Q: The target is alpha-amylase from Nonlabens xylanidelens, in a sequence that may be one domain of it. The structures and every effect on binding discussed here are computed predictions; none has been measured.
Target sequence: MSRVKAIESATKLLLTPGMTQIYYGDEMARPLIIEGTQGDATLRSQMEWKYNNPEVLKHWQLLGMYRKNHVAVGAGEHFSLEHDGNGTLAARFYDKNNHQDIVLIGAGLDNGKLEIDVKKVFPKATRLRNAYTTKKLPVVNGKVTVMVENGVVLLEQW
Starting binder, a minibinder: SMKLFVFLYHDDKTGKNYLLIILKEEDEDGEVSFFPQLFQYDPDNKALMELLEELKEEDSIIVHEDLNRKEVKEYLKEIFN

A model of the two together, with the target as the first chain:
């Protein structure tokens, strides 16, 4: 059970708004702190990372990549969404400088089927994609049905 | 087993605050994996601070705050052995 909580907490931290992502972990052959935010090559060279679990690595990379690809995750306005069950479900909207980004994210959710009302988040969409599973989802009557895996849902327009 | 380490530190050289997240996993054979992520954060970030207080209640999550770079290096040495 502590393993589930550690992964859930890491997921929530990786999706926390208002932070500037400097490093997201496609650096299996490089030290973690190498990207210059520390300004100290000695610290960077002393940290050698090992990645033995491909499923956890994929989880980590998907979250990092989603945040990199979606400015709304870190910089968007946050709106909590109601749902039945555990965890959090939220939309984030970014609309500045002729650039718009809209995401719907879930963390710590119960695994399995979840129906999400997306009418207020994606009012014009006829389909969405869950970036965590790569599945395309039809929007029917303003709703989508997702299969929640590892408590995570990462919706984007498709 | 799996533990999540969270380090909040200030770097005097850059004048900025950093959040270093490390997920450490040890499998049944004793093999250890580390999954890191680095962010720059604002101390006034309420969403982050509220989450950190929630996380401190979990045994598998270890939060170290108010650090400088030297202190982070010492913790990282302990994590790597």
């Amino acid at each position: 059970m502590s393993r589930v909580k550690a992964i859930e907490s890491a997921t929530k931290l990786l999706l926390t708004p208002g932070m500037t992502q400097i490093y997201y972990g496609d650096e299996m052959a490089r030290p973690l702190i190498i990207e210059g935010t520390q300004g100290d090559a000695t610290l960077r060279s002393q940290m050698e990372w090992k990645y033995n679990n491909p499923e956890v690595l994929k989880h980590w990379q998907l979250l990092g990549m989603y945040r990199k690809n979606h400015v709304a995750v870190g910089a968007g306005e946050h709106f909590s969404l109601e749902h039945d069950g555990n965890g959090t479900l939220a939309a984030r909207f970014y609309d500045k400088n002729n650039h718009q980004d809209i995401v719907l994210i879930g963390a710590g959710l119960d695994n399995g089927k979840l129906e999400i009302d997306v009418k207020k988040v994606f009012p014009k969409a006829t389909r969405l994609r869950n970036a965590y599973t790569t599945k395309k989802l039809p929007v029917v009557n303003g709703k989508v049905t997702v299969m929640v895996e590892n408590g995570v849902v990462l919706l984007e327009q498709w | 087993s799996m533990k999540l380490f969270v380090f909040l530190y200030h770097d005097d050289k850059t004048g900025k605050n950093y959040l270093l997240i490390i997920l450490k996993e040890e499998d049944e054979d004793g093999e250890v994996s580390f999954f890191p992520q680095l962010f720059q954060y604002d101390p006034d970030n309420k969403a982050l601070m509220e989450l950190l207080e929630e996380l401190k209640e979990e045994d598998s999550i270890i939060v170290h705050e108010d650090l400088n770079r030297k202190e982070v290096k010492e913790y990282l040495k302990e994590i790597f052995n």
The first candidate carries P36->T/Q37->A, neighbors on the binder's strand 3. P36 packs on the target's W49, and its backbone hydrogen-bonds to W60. Q37 packs on the target's L14, Y23, Y24 and W60, and its side chain hydrogen-bonds to the backbone of Y23 and Y24. What happens?

A: The pair is predicted to improve binding, plainly, and becomes the current lead. The pose shifts: T36 now pairs backbone to backbone with the target's G25, and its side chain hydrogen-bonds to the backbone of D26, while A37 keeps only Y24. The small alanine may fit more easily against the target, but the two edits can't be separated.

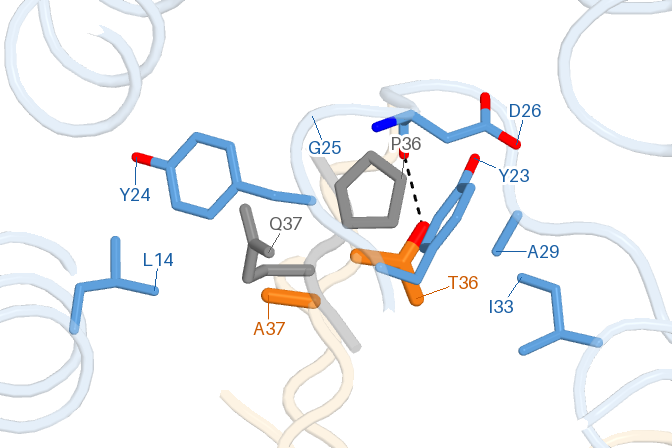
P36->T/Q37->A beside the target's L14, Y23, Y24, G25, D26, A29 and I33, with old side chains gray, new ones orange and target residues blue. Only one of the repeated predictions is pictured each time, with dashes for its possible hydrogen bonds; the description keeps to bonds found in a majority of the models.

Q: Next, F35->P/A37->G on the current lead, again in strand 3. F35 packs on the target's L14, Y24, G25 and W60; A37 packs on Y24.

A: This is predicted to be very damaging, so the current lead stays. P35 reaches only W60, and G37 makes just faint contact with Y23, Y24 and W60. Proline and glycine both tend to disrupt strands, which probably matters here, though which edit costs more is unknown.

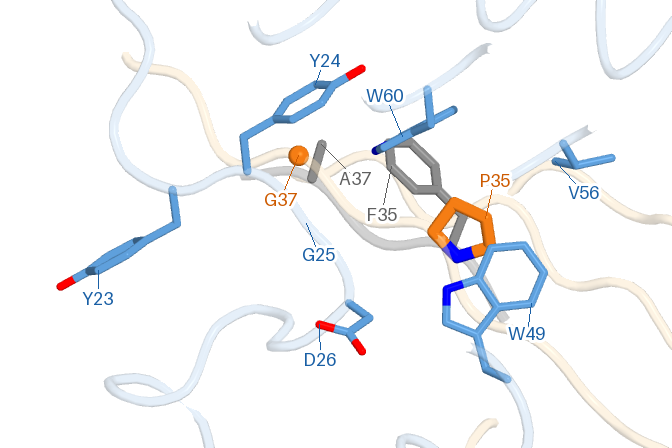
F35->P/A37->G beside the target's Y23, Y24, G25, D26, W49, V56 and W60.

Q: How about E25->H/L76->I? On strand 2, E25 forms a salt bridge with the target's R3 and a hydrogen bond to Y51. On helix 2, L76 packs on the target's I34.

A: Predicted affinity is about the same, and the current lead is kept. H25 gives up the salt bridge but hydrogen-bonds to the target's N52 and packs on N53; I76 still packs on I34. The new polar contact perhaps makes up for the lost charge pair.

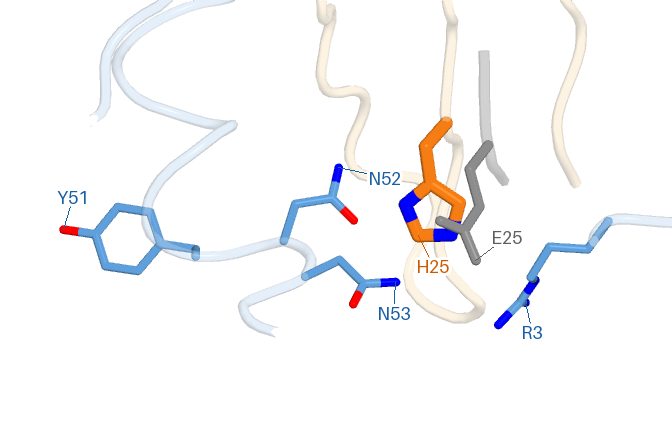
E25->H beside the target's R3, Y51, N52 and N53.

Q: The next candidate has E25->P/N45->Q. E25 has the same R3 and Y51 contacts, and N45, in a loop, uses its side chain to hydrogen-bond to the backbone of the target's P17 and G18.

A: It is predicted to impair binding, so the current lead is unchanged. P25 packs on the target's W49 instead, Q45 packs on P17 and G18 without the hydrogen bonds, and the pose shifts. Losing polar contacts at both places is a likely cause; the shares are unknown.

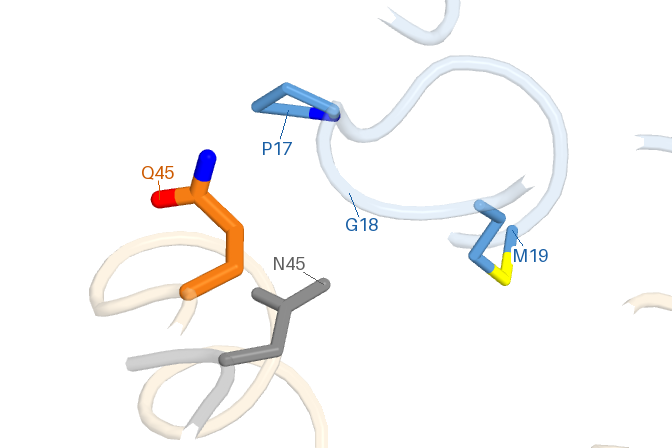
N45->Q beside the target's P17, G18 and M19.

Q: Then S33->I/L55->E. S33, on strand 3, packs on the target's Y51 and hydrogen-bonds to N52, both backbone and side chain. L55, on helix 1, packs on S9 and L13.

A: The complex is predicted to be destabilized, and the current lead remains. I33 makes only slight contact with the target's W49. E55 hydrogen-bonds to S9 but no longer packs on L13. Isoleucine can't replace serine's hydrogen bonds, and a charge is probably a poor substitute for leucine near L13, so either edit could be to blame.

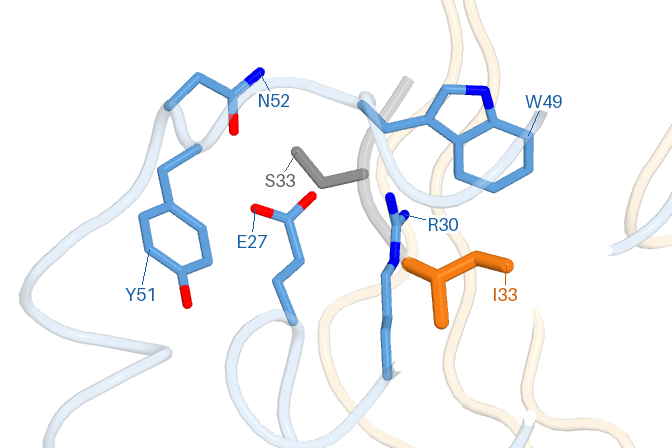
S33->I beside the target's E27, R30, W49, Y51 and N52.

Q: What of M2->K/E58->L? M2, on strand 1, packs on the target's R3, A6 and I7; E58, in a loop, packs on K5.

A: Predicted affinity decreases, and the current lead holds. K2 still packs on R3 and I7 but sets a positive charge near R3's own, while L58 scarcely meets the target's K5 and S9. The salt bridge from E25 to R3 is also lost. Repulsion between like charges is a plausible reason, with E58->L a possible contributor.

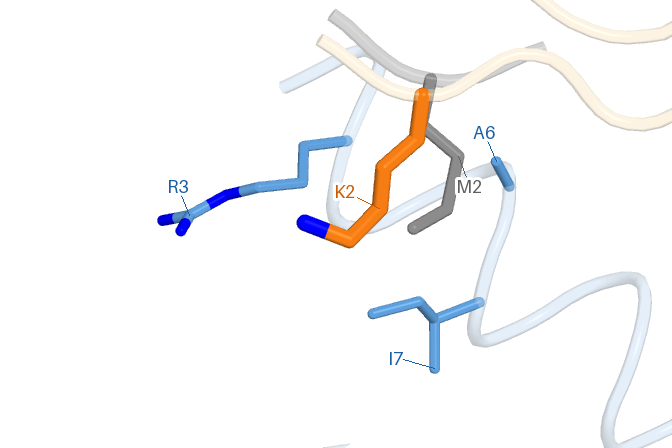
M2->K beside the target's R3, A6 and I7.

Q: Now L23->R/F34->L. L23, on strand 2, packs on the target's A6 and W60. F34, on strand 3, packs on E27 and pairs backbone to backbone with M28.

A: The effect is predicted to be severely damaging; the current lead stands. The model no longer places the binder dependably, so there are no new contacts to read. A charged arginine is probably unwelcome where leucine met A6 and W60, but the part played by F34->L can't be told.

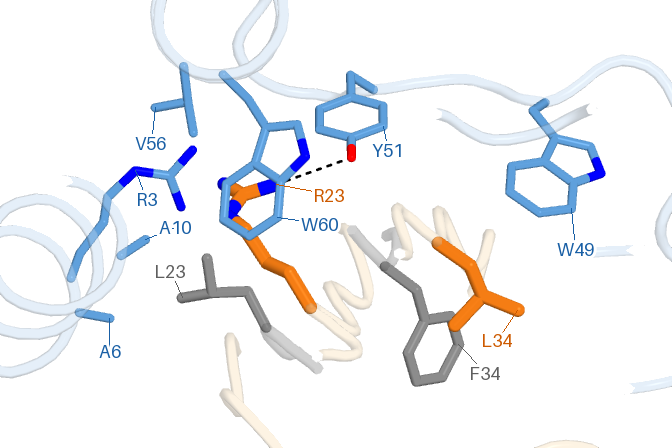
L23->R/F34->L beside the target's R3, A6, A10, W49, Y51, V56 and W60.

Q: Consider I21->F/S33->R. I21, on strand 2, packs on the target's L13, and S33 has its contacts with Y51 and N52.

A: Binding is predicted to be greatly impaired, and the current lead is retained. F21 actually touches more of the target, packing on A10, L13 and L14. R33 packs on N52 but loses the hydrogen bonds to it, which may be part of the cost. The contacts don't fully explain so large a drop.

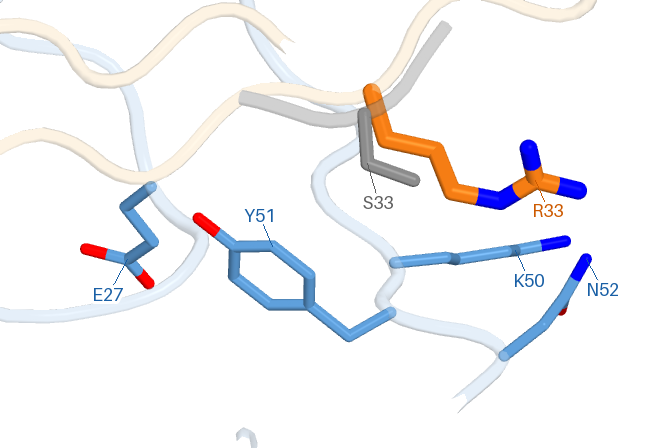
S33->R beside the target's E27, K50, Y51 and N52.

Q: D11->Q/L23->Y comes next. D11, on strand 1, has no steady contact with the target; L23 packs on A6 and W60.

A: Predicted affinity decreases sharply, leaving the current lead in place. Q11 still makes no steady contact, while Y23 packs on the target's I7 and W60 but not A6. M2 loses A6 and I7 as well. The bulkier tyrosine probably fits poorly here, although D11->Q isn't ruled out.

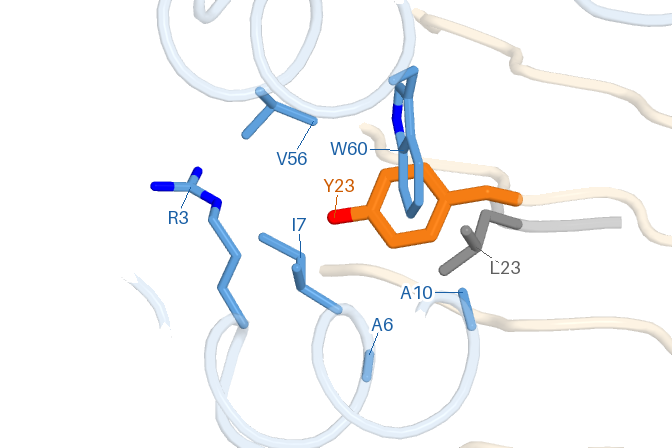
L23->Y beside the target's R3, A6, I7, A10, V56 and W60.

Q: Next is E25->Y/F35->R. E25 bridges to the target's R3 and hydrogen-bonds to Y51; F35 packs on L14, Y24, G25 and W60.

A: The pair is predicted to destabilize the complex, so the current lead carries on. Y25 packs on the target's R3 and N53 without the salt bridge. R35 packs on D26, L57 and W60 and hydrogen-bonds to N52. Putting a charge where a greasy side chain sat is a likely cost, but the edits aren't separated.

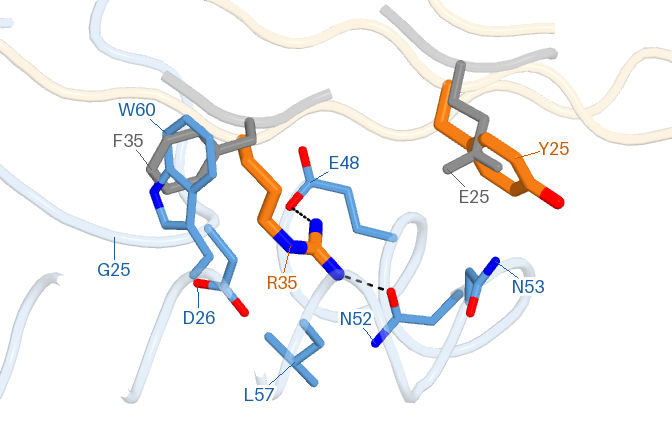
E25->Y/F35->R beside the target's G25, D26, E48, N52, N53, L57 and W60.

Q: And Q40->E/N45->R? Q40, on strand 3, pairs backbone to backbone with the target's T20 and packs on I22. N45 hydrogen-bonds to the backbone of P17 and G18.

A: It is predicted to impair binding; the current lead is not replaced. E40 keeps both of Q40's contacts, whereas R45 only packs on the target's G18. The loss of N45's hydrogen bonds is the more visible change, and so the likelier cause.

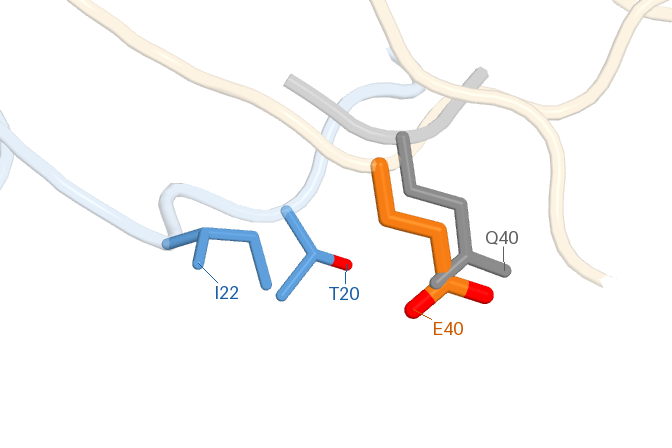
Q40->E beside the target's T20 and I22.

Q: The next candidate has T36->P/F39->L, the first edit restoring the starting residue. T36 has its G25 pairing and its hydrogen bond to D26's backbone. F39, also on strand 3, packs on the target's L14, M19, T20, Q21 and R67.

A: Predicted affinity shows no clear change, so the current lead stays. P36 keeps the pairing with G25, packs on W49 and regains a backbone hydrogen bond to W60. L39 keeps M19, T20 and Q21 but drops L14 and R67. Leucine is still hydrophobic, which may be enough here, though one edit could be masking the other.

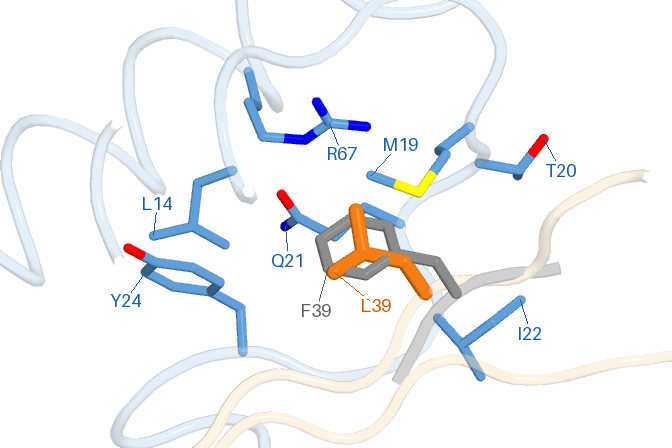
F39->L beside the target's L14, M19, T20, Q21, I22, Y24 and R67.

Q: Now D12->E/F35->L. D12, in a loop, has no steady contact with the target, and F35 packs on L14, Y24, G25 and W60.

A: This is predicted to be advantageous, plainly so, and it becomes the current lead. E12 still touches nothing steadily. L35 packs on the target's D26, W49, Y51, V56, L57 and W60. A smaller hydrophobic side chain probably settles better among these residues; D12->E has no contact to explain a gain, but wasn't tested alone.

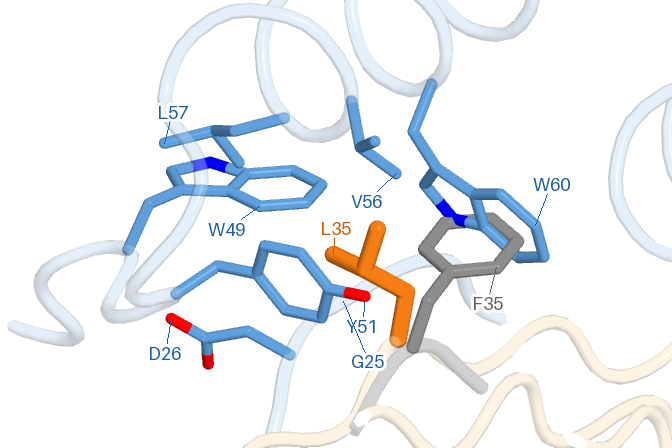
F35->L beside the target's G25, D26, W49, Y51, V56, L57 and W60.

Q: On this lead, L20->M/V32->A. L20, on strand 2, packs on the target's I33; V32, on strand 3, only grazes N52.

A: The pair is predicted to be tolerated, with no clear change, and the current lead is kept. M20 makes slight contact with the target's M28, and A32 has no steady contact. Both positions had little to lose, which probably explains the small effect.

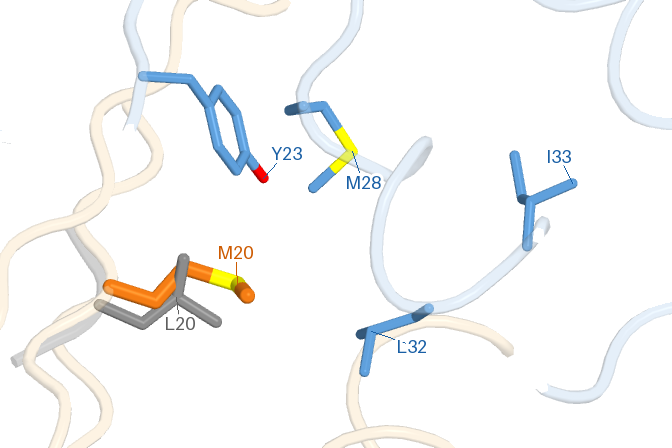
L20->M beside the target's Y23, M28, L32 and I33.

Q: Then E25->V/E58->N. E25 bridges to the target's R3 and both hydrogen-bonds to and packs on Y51; E58 packs on K5.

A: Predicted affinity decreases, and the current lead stays. V25 packs only on the target's N53, and N58 hardly meets K5. Both edits remove a negative charge near a positive target residue, a likely cost that can't be divided between them.

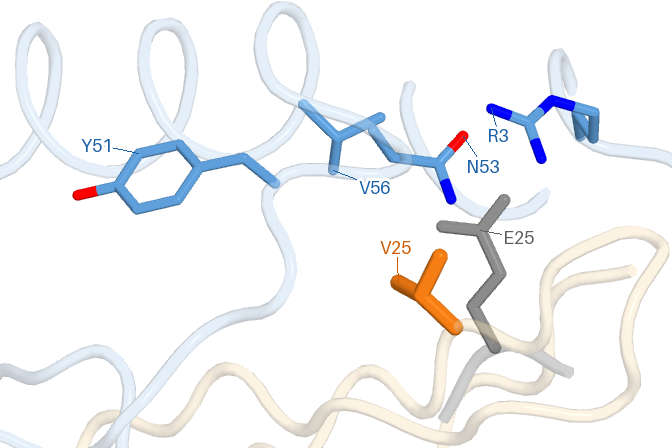
E25->V beside the target's R3, Y51, N53 and V56.

Q: What about A37->E/S60->A? A37 packs on the target's Y24. S60, in a loop, packs on S2, and its side chain hydrogen-bonds to S2's backbone.

A: The complex is predicted to be destabilized, so the current lead survives. E37 packs on the target's L14 and W60 and hydrogen-bonds to Q21; A60 packs on S2 without the hydrogen bond. A charge beside L14 and W60 is probably unfavorable, and the lost S60 hydrogen bond may add to it.

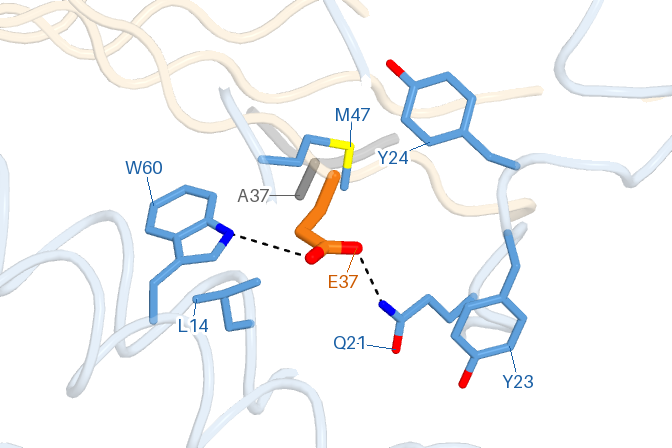
A37->E beside the target's L14, Q21, Y23, Y24, M47 and W60.

Q: Which design is the best overall?

A: It is the starting binder with P36->T/Q37->A and D12->E/F35->L, predicted to bind far better than the start.
Final binder: SMKLFVFLYHDEKTGKNYLLIILKEEDEDGEVSFLTALFQYDPDNKALMELLEELKEEDSIIVHEDLNRKEVKEYLKEIFN

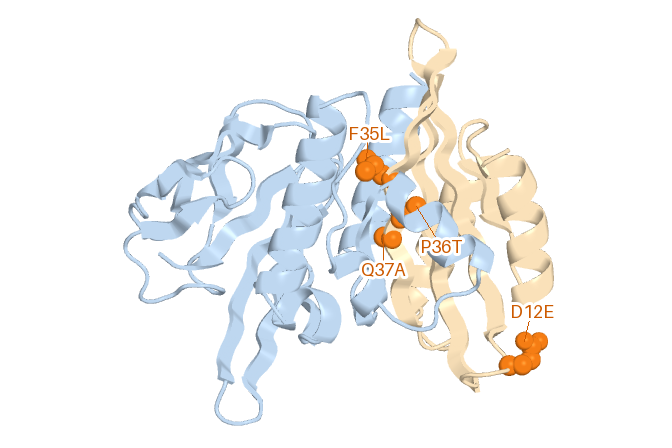
The whole final complex, target pale blue and binder pale orange, with side chains that differ from the start as orange spheres.

Q: So what does this target want from a binder?

A: The predictions favor a hydrophobic middle with polar contacts around it. At position 35, leucine does best against the target's W49, V56, L57 and W60; phenylalanine is workable, while proline and arginine appear in weaker candidates. Position 23 favors leucine against A6 and W60, since both candidates that replace it, with arginine or tyrosine, fall far behind. Position 37 seems to want a small alanine: glycine and glutamate both come with losses. Position 39 seems to accept leucine for phenylalanine, and position 36 threonine or proline, though those two were tested together.

Around this, N45 appears worth keeping for its hydrogen bonds to the backbone of P17 and G18, and S33 for those to N52. E25 suits R3; histidine, which finds another hydrogen bond, is tolerated, but proline, tyrosine and valine come with losses. E58 near K5 also looks useful.

The things to avoid are positive charge beside R3, charge in the hydrophobic middle, and swaps that give up a hydrogen bond without replacing it. Because every candidate carries two edits, these remain leanings about single positions, not proofs.